A phenylalanine on a helix, with a glutamate right beside it, marks the surface of interest on this target, an SsgA family sporulation/cell division regulator from an unclassified Kitasatospora. The binder is a nanobody, and numbering runs sequentially along each chain. Nothing here has been assayed: every structure and every effect on binding is a model's prediction.

Target sequence: MPQIIETVVEASVAGPELRSVRIRFRYYPDDPFALHLDVGGDARRGGHGTVAWIAARELFTAGLRAPAGLGDLRVRPCGADLALLEFHSPSGHAVALISSQELCSFLARTFEAVPAGTEQERVRWPGTVASLLRQST

Starting nanobody: QVQLVESGGGLVRTGGSLRLSCAASGSTLFIFAWKWYRQAPGLQREWIATIYSSGRTKYASSVEGRFTGSRENEETVYLYLNNLEPEDTAVYYCEVELLGGLETYWGQGTQVTVSS

Predicted complex (target, then binder):
């Protein structure tokens, strides 16, 4: 089985008082375009009470440099040392701040395992679909 | 943007050693890999080493065992050149690759000259 790449980072959630939560980042080499985030709860113990989010790996690489995303999860730099994550839902939104260094380190681990531009090679398609994708690239 | 400065080149005798450095400034948090290349006069640029932000390294077979790369911190890497031979004479270049593979940056190079 391909090894899952994971880390748990501390996040500060904006509000009347800053609150600390944990975010578990997971990367599955067999789902190479996506990051999976478990927010809140006991992220170290398998996500009891967590809220799960899935977003493109590229959203995070882009968001480290400039505001990125127009959907439910948005990422932007916040000063030199922090990344700001916006979680949007119909009932409201939440803002979390995490270390840019920890996010960069996690992403680097994912790119060592599945280099940028090689993601399509990890997706297992039926033969006809795989042939069409190879022709179009 | 990232700016790179290589240093540490010079003239050494066969069998000698040098330490090259590559210092980065600017948006260095996003650096994924430092790569070392060399180019002798009239030849194509040759890849010789990669140092990942994790600290992991890879080497070309022509230099493996003699050259060692290490990451000092987020902004600086070293390349230790040992047991130098006249064939190692070249300009040595540092390149950085940013996360996501979208951007690469190069330094101006540092000259290494190995005399017999």
């Amino acid at each position: 089985m391909p090894q899952i790449i994971e880390t748990v980072v501390e996040a500060s959630v904006a509000g009347p008082e800053l609150r600390s939560v944990r975010i578990r980042f997971r990367y599955y080499p067999d789902d190479p375009f996506a990051l999976h985030l478990d927010v809140g709860g006991d992220a170290r113990r398998g996500g009891h009470g967590t809220v799960a989010w899935i977003a493109a790996r590229e959203l995070f690489t882009a968001g480290l440099r400039a505001p990125a995303g127009l959907g439910d999860l948005r990422v932007r730099p916040c000063g030199a040392d922090l990344a700001l994550l916006e979680f949007h839902s119909p009932s409201g939104h939440a803002v979390a701040l995490i270390s840019s260094q920890e996010l960069c380190s996690f992403l680097a681990r994912t790119f060592e395992a599945v280099p940028a531009g090689t993601e399509q090679e990890r997706v297992r398609w039926p033969g006809t679909v795989a042939s069409l994708l190879r022709q179009s690239t | 943007q990232v700016q790179l400065v290589e240093s540490g080149g010079g003239l050494v005798r066969t069998g000698g050693s040098l330490r090259l450095s590559c210092a980065a400034s600017g948006s260095t948090l996003f650096i994924f890999a430092w790569k070392w290349y060399r180019q002798a006069p009239g030849l194509q640029r040759e890849w010789i080493a990669t140092i990942y932000s994790s600290g992991r390294t890879k080497y070309a077979s022509s230099v493996e065992g003699r050259f060692t790369g290490s990451r000092e911190n987020e902004e600086t890497v070293y390349l230790y050149l040992n047991n130098l031979e006249p064939e190692d004479t070249a300009v040595y270049y540092c390149e950085v690759e940013l996360l996501g593979g979208l951007e690469t940056y190069w330094g101006q190079g540092t000259q290494v000259t190995v005399s017999s």

## Mutant 1: F32→A/L99→I

The binder's F32 lies in CDR1 and L99 in CDR3. Neither has assignable contacts, because the starting design cannot be placed reliably. With F32→A/L99→I, the complex is predicted to form less readily. Placement stays uncertain, so no contact explains the drop.

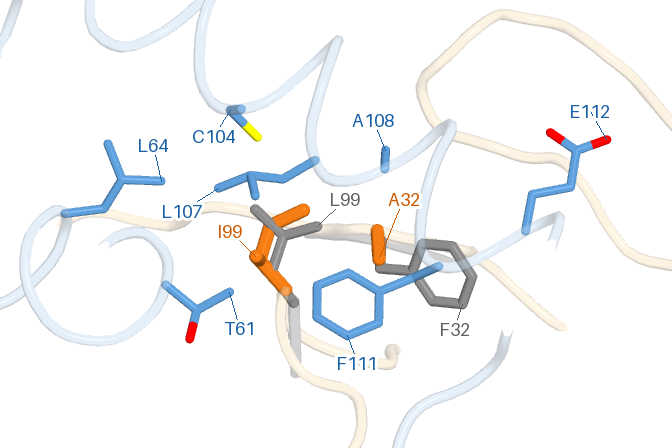
F32→A/L99→I, with old side chains gray, new ones orange, and target residues, including C104, L107, A108 and F111, blue. Throughout, dashed lines are the polar contacts of just the one model drawn; the description keeps to bonds found in a majority of the models.

## Mutant 2: F32→D/L102→I

F32→D/L102→I puts an acid in CDR1 and reshapes a CDR3 leucine, again at positions without known partners. The predicted binding verdict is unfavorable. No dependable binding mode emerges to suggest why, and the starting design stays.

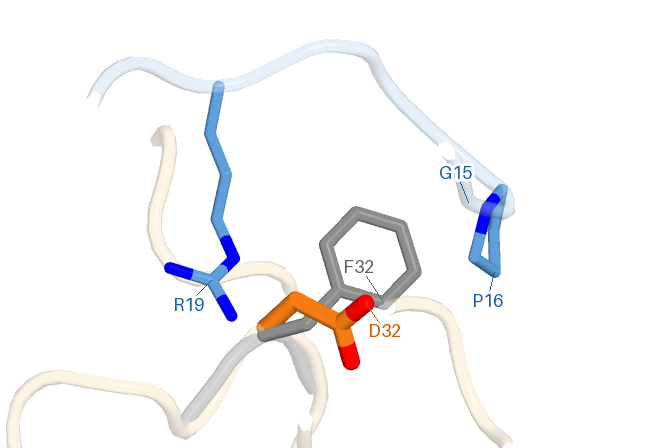
F32→D near target G15, P16 and R19, with the old binder laid onto the new pose.

## Mutant 3: F32→Y/R56→N

F32→Y/R56→N adds a hydroxyl in CDR1 of the unplaced binder and removes a positive charge from CDR2. Against the target, it shows a large computed gain in affinity and becomes the best design so far.

A defined interface appears: Y32 rests on target A108 and F111, while N56 lies against target E112 and hydrogen-bonds to it. A ring on a nonpolar patch and an amide donating to a carboxylate could both help, but this mutant cannot separate them.

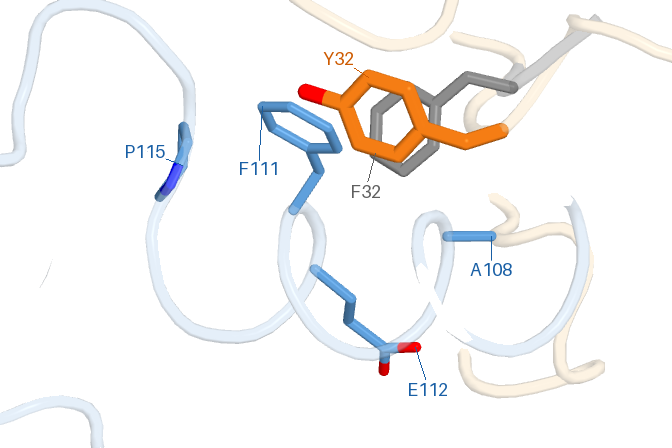
F32→Y beside target A108, F111, E112 and P115.

## Mutant 4: L29→Y/Y32→L/G101→P

In CDR1, L29 contacts target Q101 and C104, and Y32 covers target A108 and F111. In CDR3, G101 grazes target A116. Predicted affinity after L29→Y/Y32→L/G101→P stands far below that of the best design so far. The binder loses its defined position, possibly through the missing ring at 32, extra bulk at 29 or proline's backbone restraint.

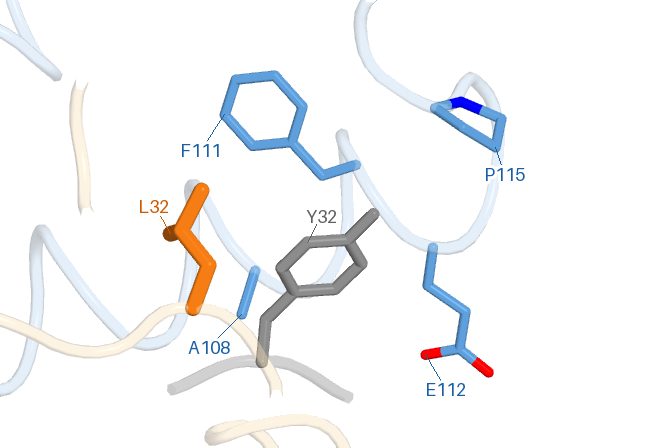
Y32→L with target A108, F111, E112 and P115.

## Mutant 5: F30→V/L98→I/L99→M

CDR1's F30 sits against target L64, R65 and C104, and CDR3's L98 brushes target R65. L99 nestles among target C104, L107, A108 and F111, with a backbone hydrogen bond to R65. If the binder undergoes F30→V/L98→I/L99→M, its complex is expected to form far less readily. Docking becomes uncertain although all three remain nonpolar, which suggests that shape matters here.

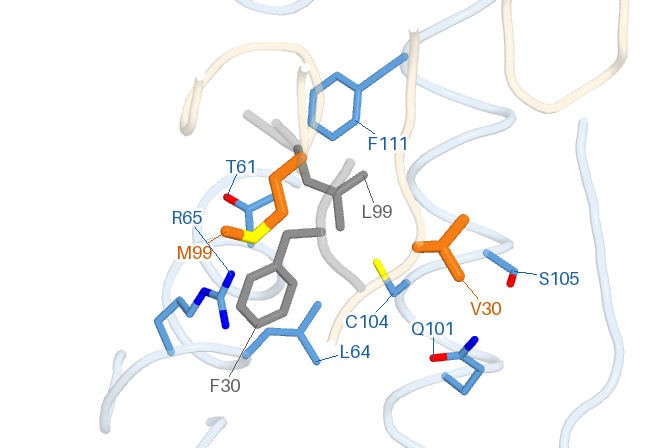
F30→V/L99→M among target residues including L64, R65, C104 and F111.

## Mutant 6: Y32→A/L99→I

Y32→A/L99→I alters two residues that share target A108 and F111. The modelled verdict on binding is strongly unfavorable. No reliable pose remains, perhaps because removing the ring and moving leucine's branch toward the backbone leave that patch poorly covered.

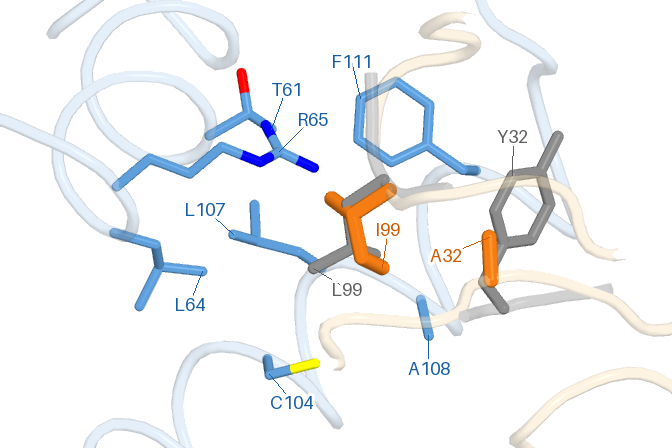
Y32→A/L99→I facing target residues including C104, L107, A108 and F111.

## Mutant 7: L29→P/Y32→S

L29→P/Y32→S replaces the leucine on target Q101 and C104 and the tyrosine on target A108 and F111. The prediction is a large loss in affinity. The binding mode is unresolved. Serine probably cannot cover what the ring did, and proline may distort CDR1.

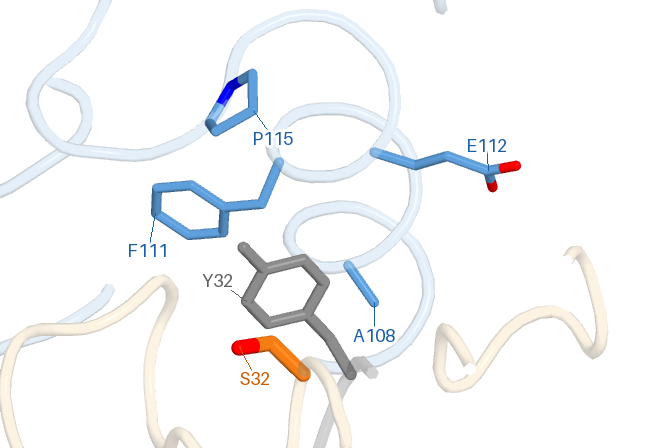
Y32→S next to target A108, F111, E112 and P115.

## Mutant 8: Y52→P/L98→G/L99→I

CDR2's Y52 leans on target E112, L98 skims target R65, and L99 occupies the target patch from C104 to F111. After Y52→P/L98→G/L99→I, computed affinity falls far below that of the best design so far. The model cannot settle on a placement. Altered packing may be responsible, as may the backbone effects of proline and glycine.

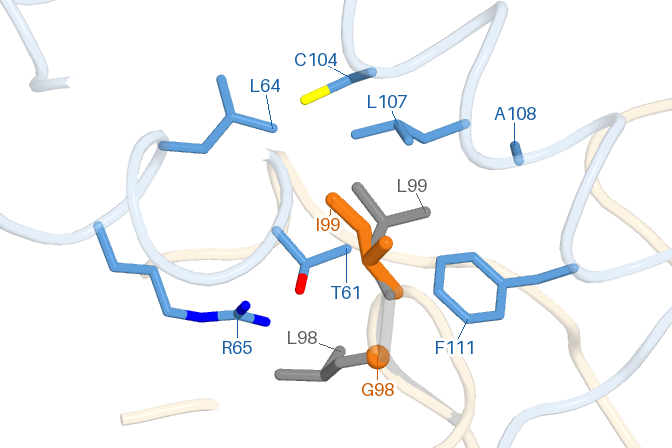
L98→G/L99→I laid onto the earlier design's pose, with target residues including R65, C104 and F111.

## Mutant 9: F30→M/S53→I/S54→N

F30 contacts target L64, R65 and C104. In CDR2, S53 just reaches target A108 and S54 hydrogen-bonds to target E112. With F30→M/S53→I/S54→N, the complex is predicted to form much less readily. No contacts can be trusted afterward. Methionine may be a poor substitute for a flat ring, or the larger CDR2 residues may crowd the helix.

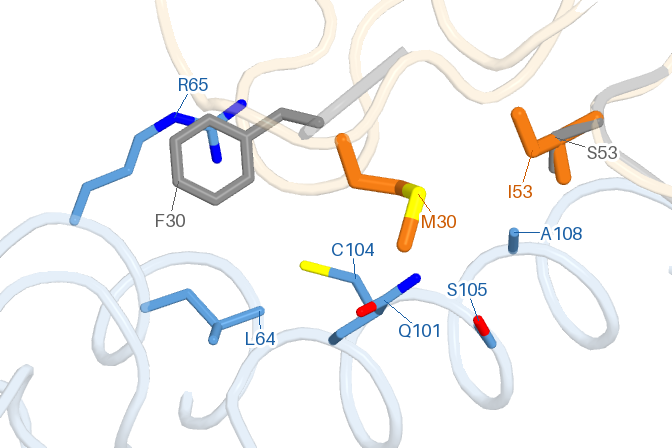
F30→M/S53→I laid onto the earlier design's pose, near target residues including L64, R65, C104 and A108.

## Mutant 10: Y52→F/L98→Y

Y52→F/L98→Y removes the hydroxyl from the ring on target E112 and enlarges the residue grazing target R65. The computed binding verdict is unfavorable. F52 and Y98 keep the same partners as their predecessors, so the contacts do not explain the decline.

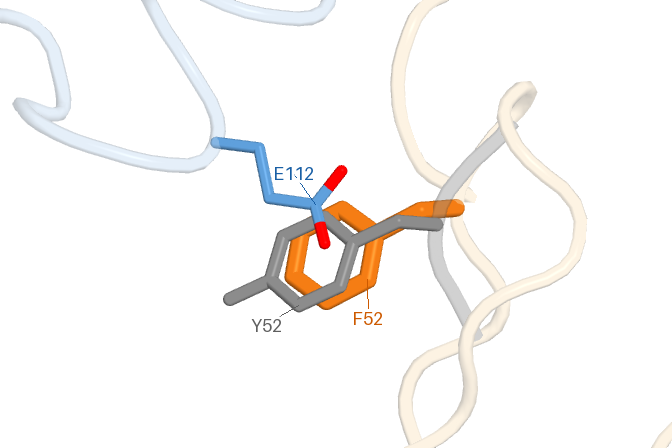
Y52→F against target E112.

## Mutant 11: N56→R/L98→F

N56 hydrogen-bonds to target E112, and L98 lightly touches target R65. N56→R/L98→F brings a large predicted loss in affinity.

R56 still lies against target E112, with a salt bridge in place of the hydrogen bond. F98 remains marginal, and binder L29 loses target Q101. Opposite charges do not guarantee a gain: the compact amide may fit better, though an aromatic at 98 could also be costly, as in mutant 10.

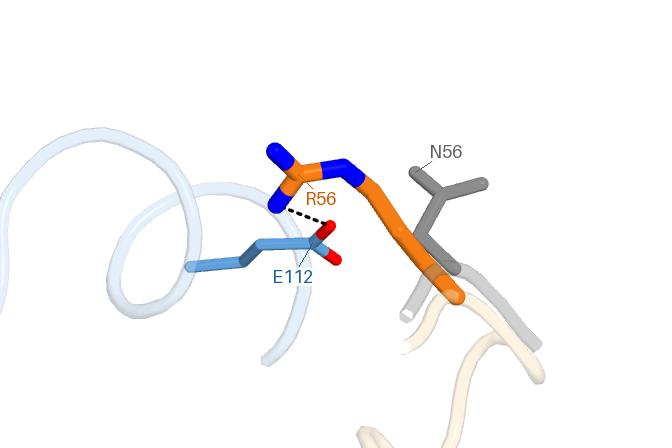
N56→R beside target E112.

## Mutant 12: L29→I/G101→R

L29 touches target Q101 and C104, while G101 hardly reaches target A116. Predicted affinity after L29→I/G101→R stands above that of the best design so far, and both replacements carry forward.

I29 keeps target C104, and R101 lies against target R65 despite their like charges. Binder Y32 gains contact with target E112, and binder L102 with target A116. The added packing may outweigh the repulsion, though neither replacement is tested alone.

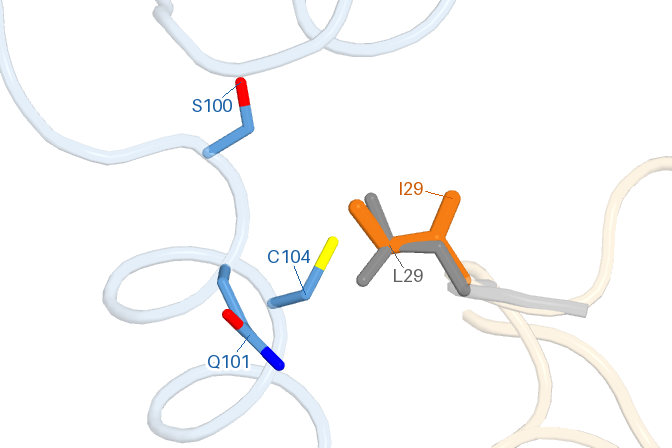
L29→I with target S100, Q101 and C104.

## Mutant 13: Y32→M/N56→H/L99→Y

Y32 now spans target A108, F111 and E112, N56 bonds to that glutamate, and L99 fills the adjacent nonpolar patch. If the binder undergoes Y32→M/N56→H/L99→Y, its complex is expected to form far less readily. The pose becomes unreliable. Tyrosine may be too large at 99, but the other replacements also disturb contact residues.

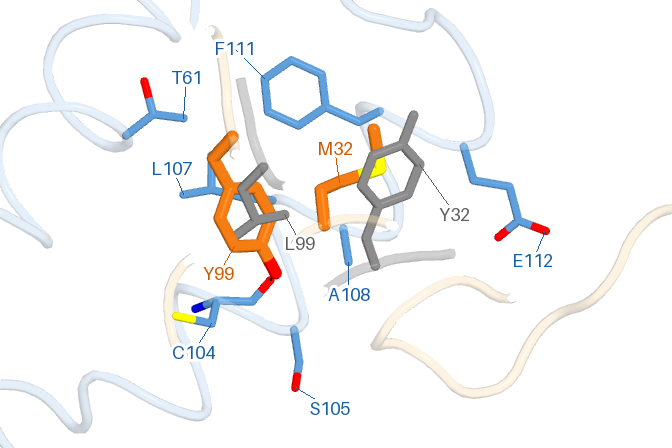
Y32→M/L99→Y among target residues including C104, A108, F111 and E112.

## Mutant 14: I29→L/N56→R/L102→N

I29 rests on target C104, N56 bonds to target E112, and L102 meets target A116. For I29→L/N56→R/L102→N, the predicted verdict is strongly unfavorable. L29 retains the cysteine contact, R56 forms its salt bridge, and N102 only brushes target A116 and G117. Arginine at 56 again accompanies a large drop, which casts suspicion on it without isolating it.

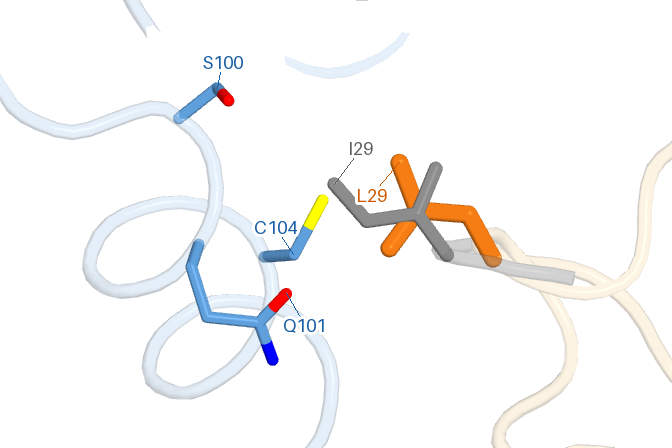
I29→L near target S100, Q101 and C104.

## Mutant 15: I29→F/F30→L/Y52→R

I29 and F30 share target C104, F30 also reaches target L64 and R65, and Y52 lies on target E112. I29→F/F30→L/Y52→R gives a large modelled loss in affinity. No clear binding mode survives. Moving the ring from 30 to 29 may spoil the CDR1 fit, and arginine may not reproduce tyrosine's packing.

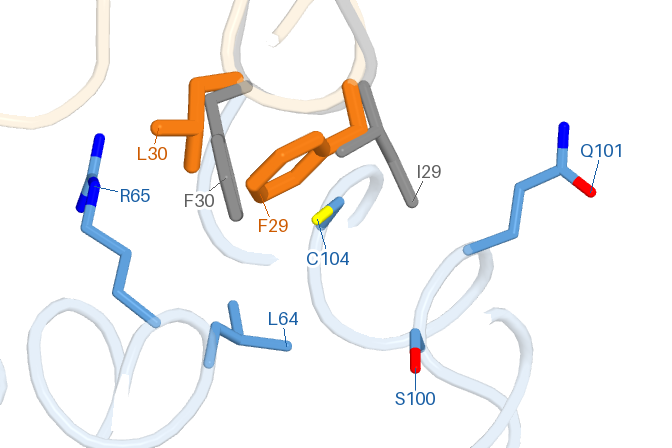
I29→F/F30→L laid onto the earlier design's pose, with target L64, R65, S100, Q101 and C104.

## Mutant 16: G100→S/L102→W

CDR3's G100 lightly touches target E58, T61, F111 and A116, and L102 rests on that same alanine. Computed affinity after G100→S/L102→W is far below that of the best design so far. Placement is too uncertain for contacts to explain this, though tryptophan's bulk is one possible cause.

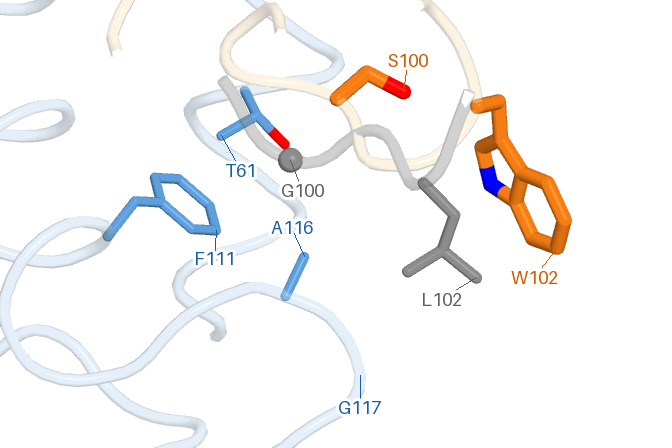
G100→S/L102→W beside target T61, F111, A116 and G117.

## Mutant 17: G100→M/L102→G/T104→S

G100→M/L102→G/T104→S changes the same lightly engaged glycine, the leucine on target A116, and a CDR3 threonine without a steady partner. The complex is predicted to form more readily, and all three replacements are kept.

M100 settles against target R65, while G102 and S104 make no lasting contact. Binder R101 leaves target R65 to touch A116 and form a salt bridge with E119, and binder E103 now pairs with target R65. Binder Y32 loses target E112, and L99 loses its backbone hydrogen bond. The loop appears to rearrange into better charge pairing, though no single replacement can be credited.

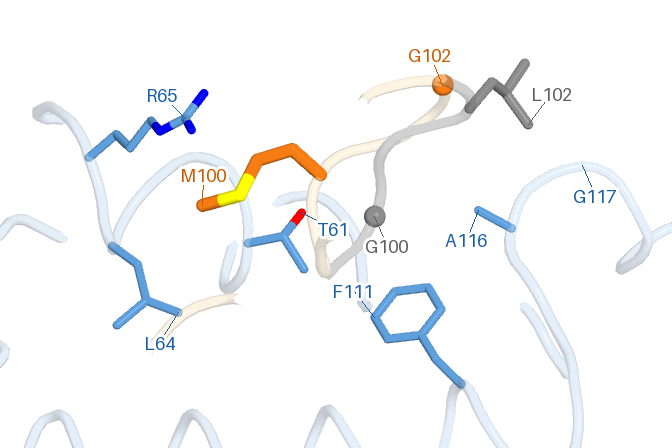
G100→M/L102→G among target residues including T61, R65, F111 and A116.

## What this target wants

Mutant 17 is the best design overall. It carries L29→I/F32→Y/R56→N/G100→M/G101→R/L102→G/T104→S and is predicted to bind far better than the start, through a confidently modelled interface.

Final nanobody: QVQLVESGGGLVRTGGSLRLSCAASGSTIFIYAWKWYRQAPGLQREWIATIYSSGNTKYASSVEGRFTGSRENEETVYLYLNNLEPEDTAVYYCEVELLMRGESYWGQGTQVTVSS

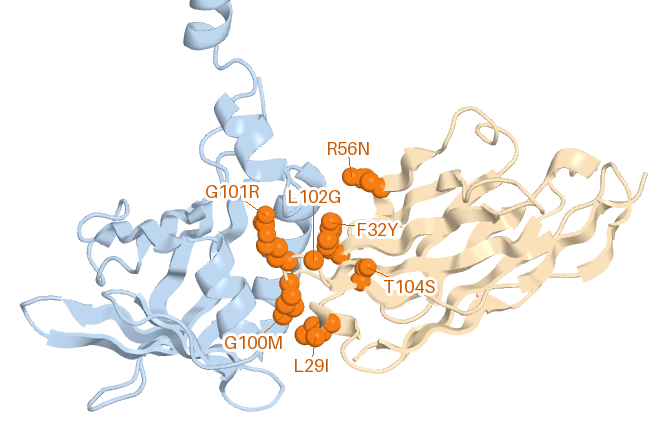
The whole final complex, with the target pale blue, the binder pale orange, and side chains that differ from the start as orange spheres.

The predictions favor closely fitted nonpolar side chains along the target's helical face: leucine at 99 against target C104, L107, A108 and F111, tyrosine at 32 over target A108 and F111, and phenylalanine at 30 on target L64, R65 and C104. Binder I29 borders these at target Q101 and C104, and framework E74 hydrogen-bonds to that glutamine.

Around this core, they favor neutral partners for target E112, with binder Y52 providing packing and S54 and N56 hydrogen bonds. In CDR3, they favor M100 and an acid at 103 beside target R65, and a base at 101 reaching target E119.

They argue against shrinking the rings at 30 and 32, reshaping L99, restoring arginine at 56, placing aromatics at 98 or introducing loop prolines. Every mutant combines several replacements, so these cautions are firmer for the combinations than for any one position.